# Shaping a nanobody against a bacterial peptidase A2 domain-containing protein

The target, a bacterial peptidase A2 domain-containing protein: MGQFRVDLILHPRNGRAARTMEALVDTGAAYTIVPQPVLESLGCEPLRSQRVVLADGRIEEWSVTQMDVECEGRRATTPILMGPATAQALLGATTLEELGLGIDPLNRRLVPVDLHLA

The starting nanobody: DVQLVESGGGLVQPGGSLRLSCVASGFTFSSYAMGWVRQAPGKGLEWVSDILVNGATAYADSVKGRFAISRDNAKNTLYLQMNRLKPEDTAVYYCARHSGGGNVLIIDDLEIAGQGTQVTVSS

Predicted starting complex, target first:
């Protein structure tokens, strides 16, 4: 996987201060994952329930919310899986695409891909 | 473009077995989690089973213990072994690709691209 971490800034809509947290870049995850207590502290509400399959094959039901996030100076609105309190924060493929960012695997960093159409 | 070709369906008596196959093309098969869904006549799609990139498997309660999902990445082929079939298993079965191959899959995030294969279990 060649995994690496980045700072993810979470921007609440409601005048609360933005929160920075470290997230593991994981293009294998469709949605960004943030622990639910973090999202609740920022005023995020569950918008729907979603069944998920975990790496060990177990099925759980998690909530999905939506908020603005910022990474590498780029900001976008993105769906977020509200993981359990112990979940590792993950920056997923949908959010990377929305931010216009790709992975440089040799240097383990994010790079701009704003005009990358295919 | 994603292409999925299902086969192996047919008419079988209750208690019988069938093995479904799905040949994939148009994407890097080994990089995606894959699954099976089915549609009984007049009903919506029902999730049946997933197999993750790491090989872990998950099943709907209605098929657990009777069905086994597997894949052969060298042949770009997904399989579903169906044992102890019941009339309730009668459906068109579709092979489906998840949007990603990660460690947390959204069950309903499945792309169907084929015509499916009919399984009929008749008493």
């Amino acid at each position: 996987m060649g995994q690496f971490r980045v700072d993810l800034i979470l921007h609440p809509r409601n005048g609360r201060a933005a929160r920075t947290m470290e997230a593991l870049v994981d293009t294998g995850a469709a949605y960004t994952i943030v622990p639910q207590p973090v999202l609740e502290s920022l005023g995020c509400e569950p918008l729907r329930s979603q069944r998920v399959v975990l790496a060990d094959g177990r099925i759980e039901e998690w909530s999905v919310t939506q908020m603005d996030v910022e990474c590498e100076g780029r900001r976008a609105t993105t769906p977020i899986l509200m993981g359990p309190a112990t979940a590792q924060a993950l920056l997923g493929a949908t959010t990377l695409e929305e931010l216009g960012l790709g992975i440089d695997p040799l240097n383990r960093r994010l790079v701009p891909v704003d005009l990358h159409l295919a | 473009d994603v292409q999925l070709v299902e086969s192996g369906g047919g008419l079988v008596q209750p208690g019988g077995s069938l093995r479904l196959s799905c040949v994939a093309s148009g994407f890097t098969f080994s990089s995606y989690a894959m699954g099976w869904v089915r549609q009984a006549p007049g009903k919506g799609l029902e999730w049946v089973s997933d197999i993750l990139v790491n090989g872990a498997t998950a099943y709907a309660d209605s098929v657990k213990g009777r069905f086994a999902i597997s894949r052969d990445n060298a042949k770009n082929t997904l399989y579903l072994q169906m044992n102890r079939l019941k009339p309730e298993d009668t459906a068109v079965y579709y092979c489906a690709r998840h949007s990603g191959g990660g460690n947390v899959l959204i069950i309903d995030d499945l792309e169907i691209a084929g015509q499916g294969t009919q399984v009929t279990v008749s008493s």

The site centred on a target strand running from Gln50 to Leu54. The nanobody's CDR3 loop lay along it, with Leu105 and Ile107 making backbone hydrogen bonds to target Val53 and Arg51. Nearby, Val104 nestled among target Ile33, Val52, Leu54 and Trp62, while Leu52 of CDR2 covered target Val53 and Ala55.

Residues belong to the binder unless marked as the target's, and numbering is sequential rather than by an antibody scheme. All structures and outcomes were computed, not measured, and real binding may differ. Each round applied swaps to the incumbent, the best design so far.

## CDR3 along the target strand

In round 1, the predicted effect of I106P/L110F was an increase in binding, and both swaps were carried forward. Ile106 had touched target Tyr31 and Gln50; proline kept only the latter, to which Asp108 gained a hydrogen bond. Position 110 made no lasting contact before or after. Proline may have stiffened the loop, but neither swap was tested alone.

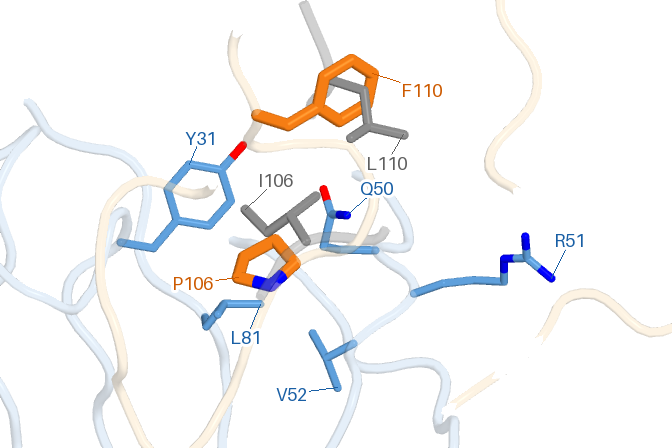
I106P/L110F near target Tyr31, Gln50 and Arg51, with old side chains gray, new ones orange and target residues blue. The close-ups each come from a single predicted structure, whose polar contacts are dashed; the description keeps to bonds found in a majority of the models.

With T57Q/V104G introduced in round 2, predicted affinity fell sharply, and the binder could not be placed reliably. Thr57 had only grazed target Gly57, whereas Val104 had occupied a hydrophobic patch. Glycine removes that side chain and loosens the backbone, making it the likelier cause.

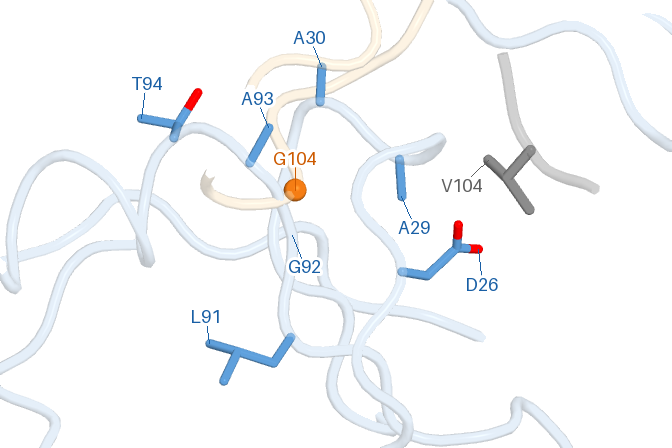
V104G superimposed on the incumbent's pose, near target Asp26, Ala29 and Ala30.

After S99M/V104I in round 3, computed affinity was lower. Ser99 had rested against target Ala30, while methionine only brushed target Ala30 and Glu97. Ile104 retained target Ile33, Val52 and Trp62 but lost target Leu54. Its extra carbon may have fitted poorly, though either swap could have been responsible.

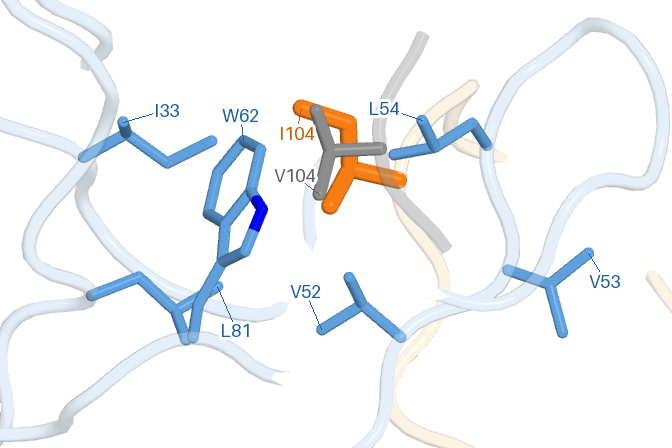
V104I among target Ile33, Val52, Leu54 and Trp62.

When V104W/P106Q was applied in round 4, modelled binding went down steeply, and no dependable arrangement of the complex emerged. Tryptophan may have been too bulky for valine's niche, while glutamine gave up proline's backbone restraint beside target Gln50.

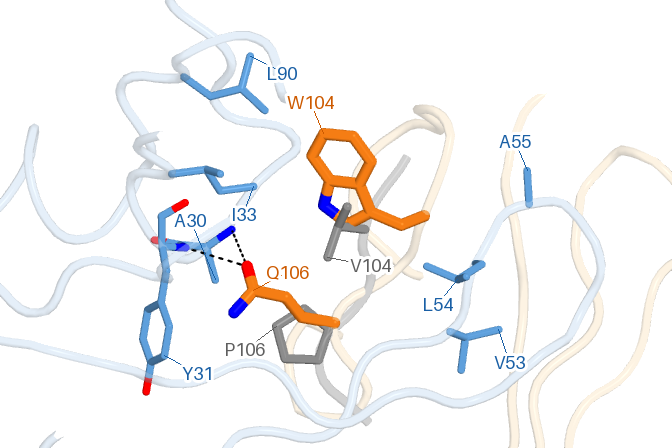
V104W/P106Q with target Tyr31, Ile33, Val53 and Leu54.

Predicted binding after L105D/P106K in round 5 was far worse than the incumbent's, and the binder's position became uncertain. Two charged residues had replaced nonpolar ones beside target Val53 and Gln50. Aspartate is costly to bury and forms strands poorly, so it may have disturbed the backbone pairing.

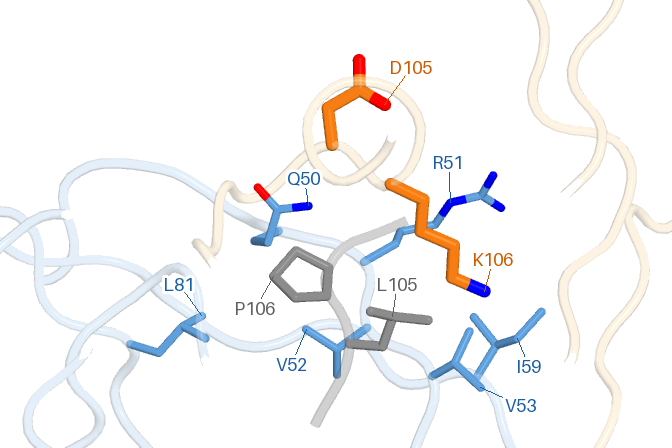
L105D/P106K overlaid on the incumbent's pose, along target Gln50 to Val53.

## CDR2 and the surface around target Val53

Against the incumbent, L52G in round 6 was predicted to leave a far poorer binder. Leucine had covered target Val53 and Ala55; with glycine, no trustworthy pose was found. This lone swap suggested that hydrophobic support from CDR2 mattered alongside the CDR3 pairing.

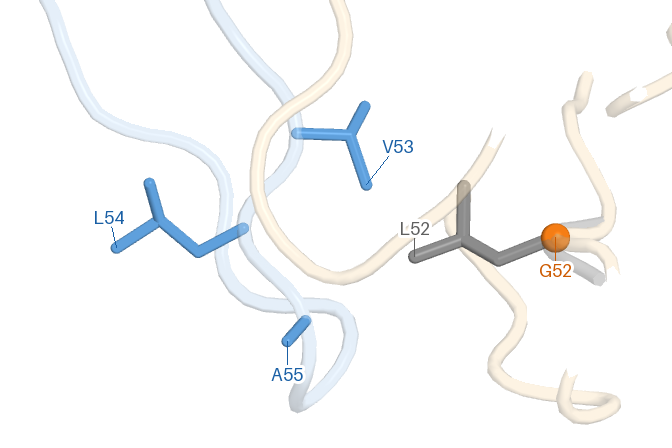
L52G placed on the incumbent's pose, beside target Val53, Leu54 and Ala55.

In round 7, the computed effect of A56V/I107L was a decrease in binding. Val56 still touched target Asp56, and Leu107 kept its backbone bond and packing with target Arg51 while adding target Val53. Ala58 lost contact with target Ile59. These small shifts did not clearly explain the decline.

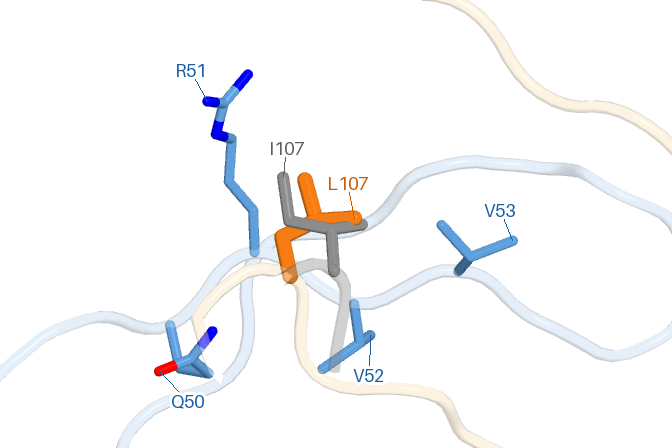
I107L beside target Gln50, Arg51, Val52 and Val53.

With D50S/L105Y introduced in round 8, predicted affinity rose greatly, and this design became the incumbent. Tyr105 preserved the backbone bond to target Val53 and also packed against that residue, as did Trp47. Gly100 gained a backbone bond to target Gly28 and Pro106 reached target Val52, although Val104 lost target Leu54.

Asp50 had skimmed target Val53, whereas serine made no persistent contact. Adding an aromatic face and removing a nearby charge could both have suited this nonpolar spot.

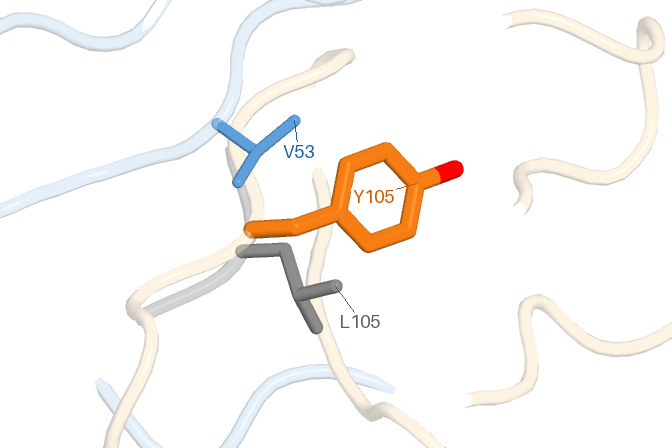
L105Y beside target Val53.

## CDR3 between target Tyr31 and Ala55

After V104T/D108G in round 9, modelled affinity was much lower. Threonine kept valine's contacts with target Val52 and Trp62 but brought a hydroxyl into hydrophobic surroundings. Asp108 had hydrogen-bonded to target Tyr31 and Gln50 and leaned on the tyrosine; glycine merely grazed the glutamine. Either change could have been costly.

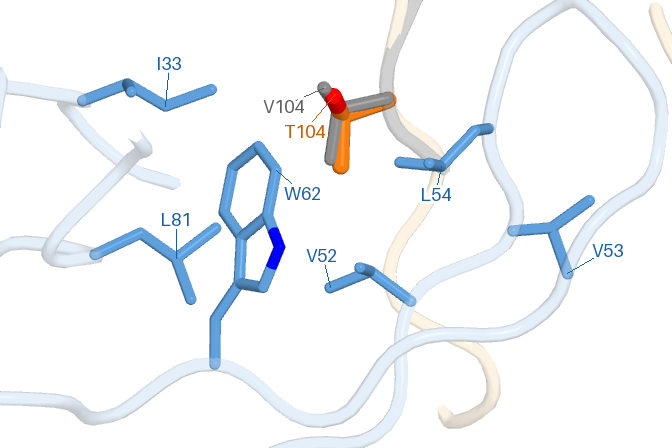
V104T among target Ile33, Val52, Leu54 and Trp62.

When Y105H was applied in round 10, predicted binding dropped sharply. Histidine kept the backbone bond to target Val53 but no longer packed against it. Trp47 lost that residue too, and Gly100 lost its bond to target Gly28. The smaller, more polar ring apparently could not replace tyrosine's, supporting a role for Tyr105 in round 8's gain.

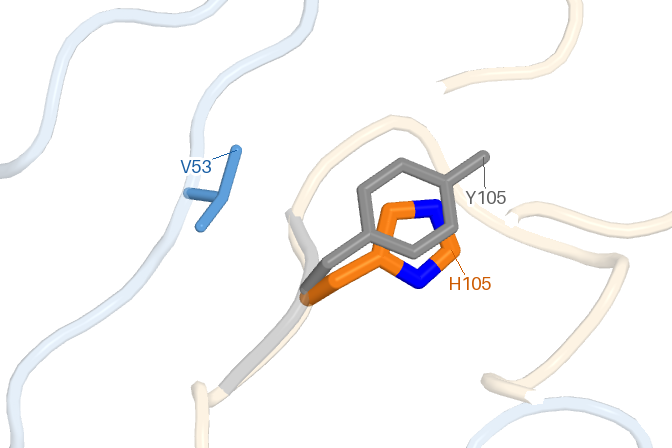
Y105H beside target Val53.

Computed binding after D108E in round 11 was far worse than the incumbent's. Glutamate retained the hydrogen bond to target Gln50 but lost both bonding and packing with target Tyr31. Contacts made by Trp47, Ala56 and Gly100 also disappeared. Because the charge was unchanged, the extra methylene probably spoiled the fit.

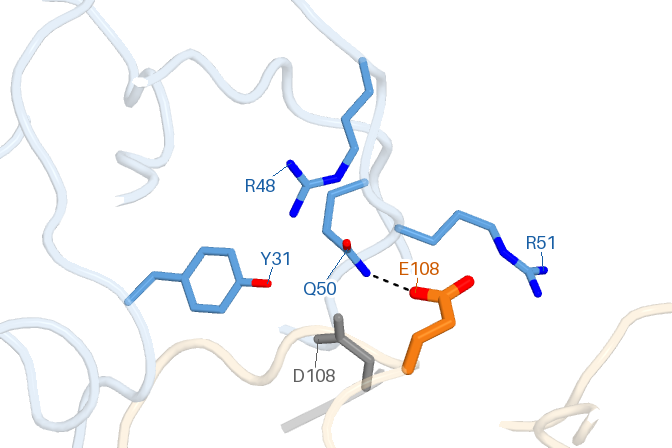
D108E with target Tyr31, Arg48, Gln50 and Arg51.

Against the incumbent, N103V/P106W in round 12 was predicted to give a much poorer binder, with no reliable placement. Asn103 had packed against target Ala55 and bonded to its backbone, and Pro106 had fitted against target Tyr31, Gln50 and Val52. Tryptophan may have crowded that corner, though the branched valine could also have contributed.

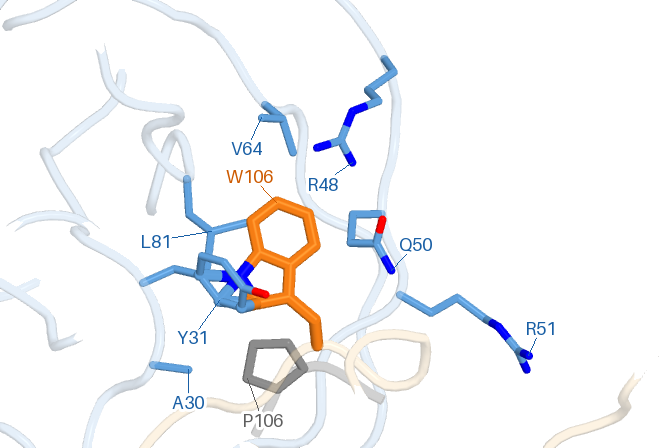
P106W near target Tyr31, Gln50 and Leu81.

## The target loops around Gly28 and Ala55

In round 13, the predicted effect of S99M was an increase in binding, and the swap was kept. Serine had scarcely reached target Gly28, whereas the longer methionine settled against it. This seemingly outweighed the loss of hydrogen bonds from Asn103 to target Ala55 and from Asp108 to target Gln50. The result also pointed to V104I as round 3's liability, although the surrounding design had since changed.

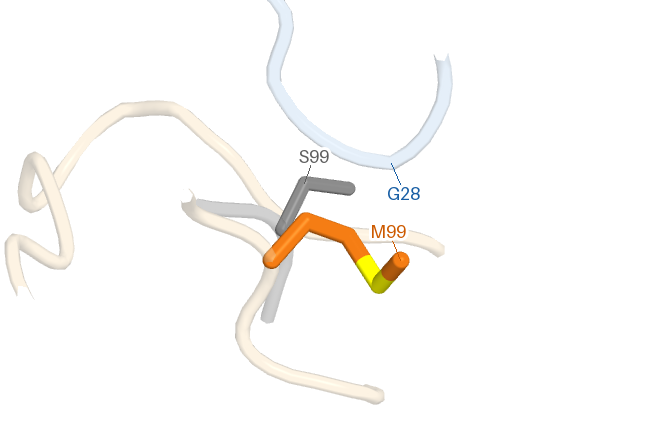
S99M beside target Gly28.

With N103D/Y105V introduced in round 14, modelled affinity fell. Asp103 restored the backbone bond to target Ala55, and Gly101 and Gly102 gained bonds to target Gly28. Val105 kept its backbone pairing, but neither it nor Trp47 packed against target Val53, and Leu52 and Ala56 also lost contacts. The added hydrogen bonds apparently did not repay the lost packing.

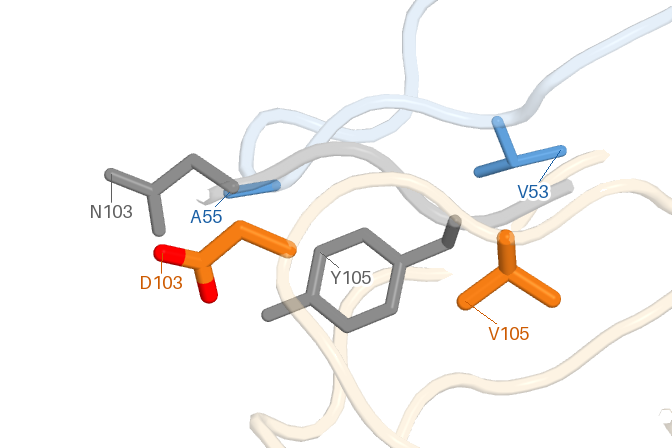
N103D/Y105V with target Val53 and Ala55.

After N103R in round 15, predicted affinity was far lower. Asparagine had sat against target Ala55; arginine only brushed it and target Asp26, Val53 and Leu54. Met99, Tyr105 and Asp108 all lost packing, despite gains elsewhere along the strand. The long, charged side chain may have displaced the loop.

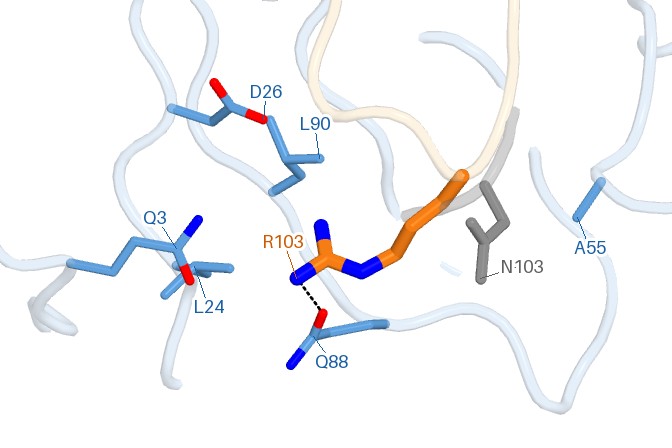
N103R near target Asp26, Ala55, Gln88 and Leu90.

When A58T/D109W was applied in round 16, computed binding went down steeply, leaving the complex's geometry uncertain. Ala58 had fitted against target Val53 and Ile59, while Asp109 had touched target Ala30 and hydrogen-bonded to its backbone. Both replacements were larger, and tryptophan also removed the carboxylate, so either might have disrupted the fit.

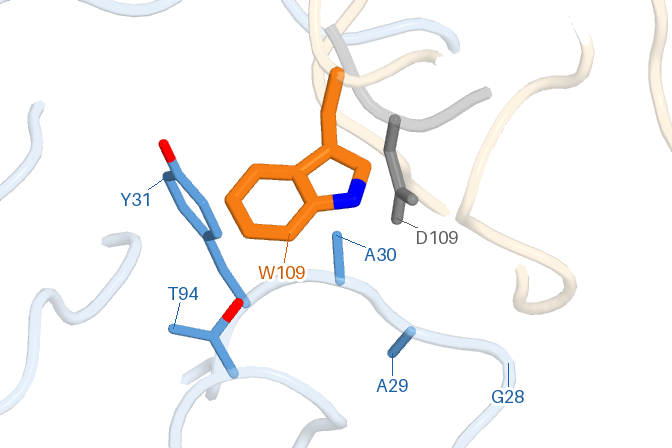
D109W near target Gly28, Ala29, Ala30 and Tyr31.

## The whole interface

The best design came from round 13. It carried D50S/S99M/L105Y/I106P/L110F and was predicted to bind far better than the starting nanobody, with a confidently modelled interface.

Its sequence: DVQLVESGGGLVQPGGSLRLSCVASGFTFSSYAMGWVRQAPGKGLEWVSSILVNGATAYADSVKGRFAISRDNAKNTLYLQMNRLKPEDTAVYYCARHMGGGNVYPIDDFEIAGQGTQVTVSS

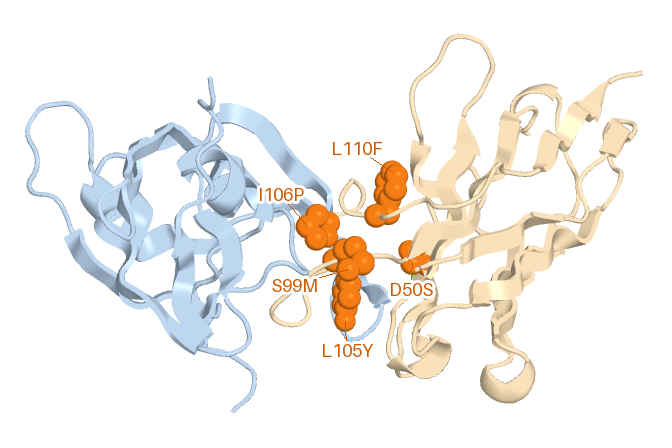
The final complex, with the target pale blue, the binder pale orange and side chains differing from the start as orange spheres.

The predictions favored a binder that paired its backbone with the target strand at positions 105 and 107 and surrounded target Val53 with Tyr105, Trp47, Leu52 and Ala58. They favored a compact, nonpolar valine at 104 against target Val52 and Trp62, a short aspartate at 108 against target Tyr31, and methionine at 99 reaching target Gly28. Asn103 suited target Ala55, while Pro106 and Asp109 completed the surface, although those two positions were changed only in paired swaps.

The single swaps to avoid, on these predictions, were stripping the side chain from 52, putting histidine at 105, lengthening 108 and placing arginine at 103. Paired swaps also cautioned against changing the size or polarity of 104, charging 105 or 106, and adding bulk at 58, 106 or 109.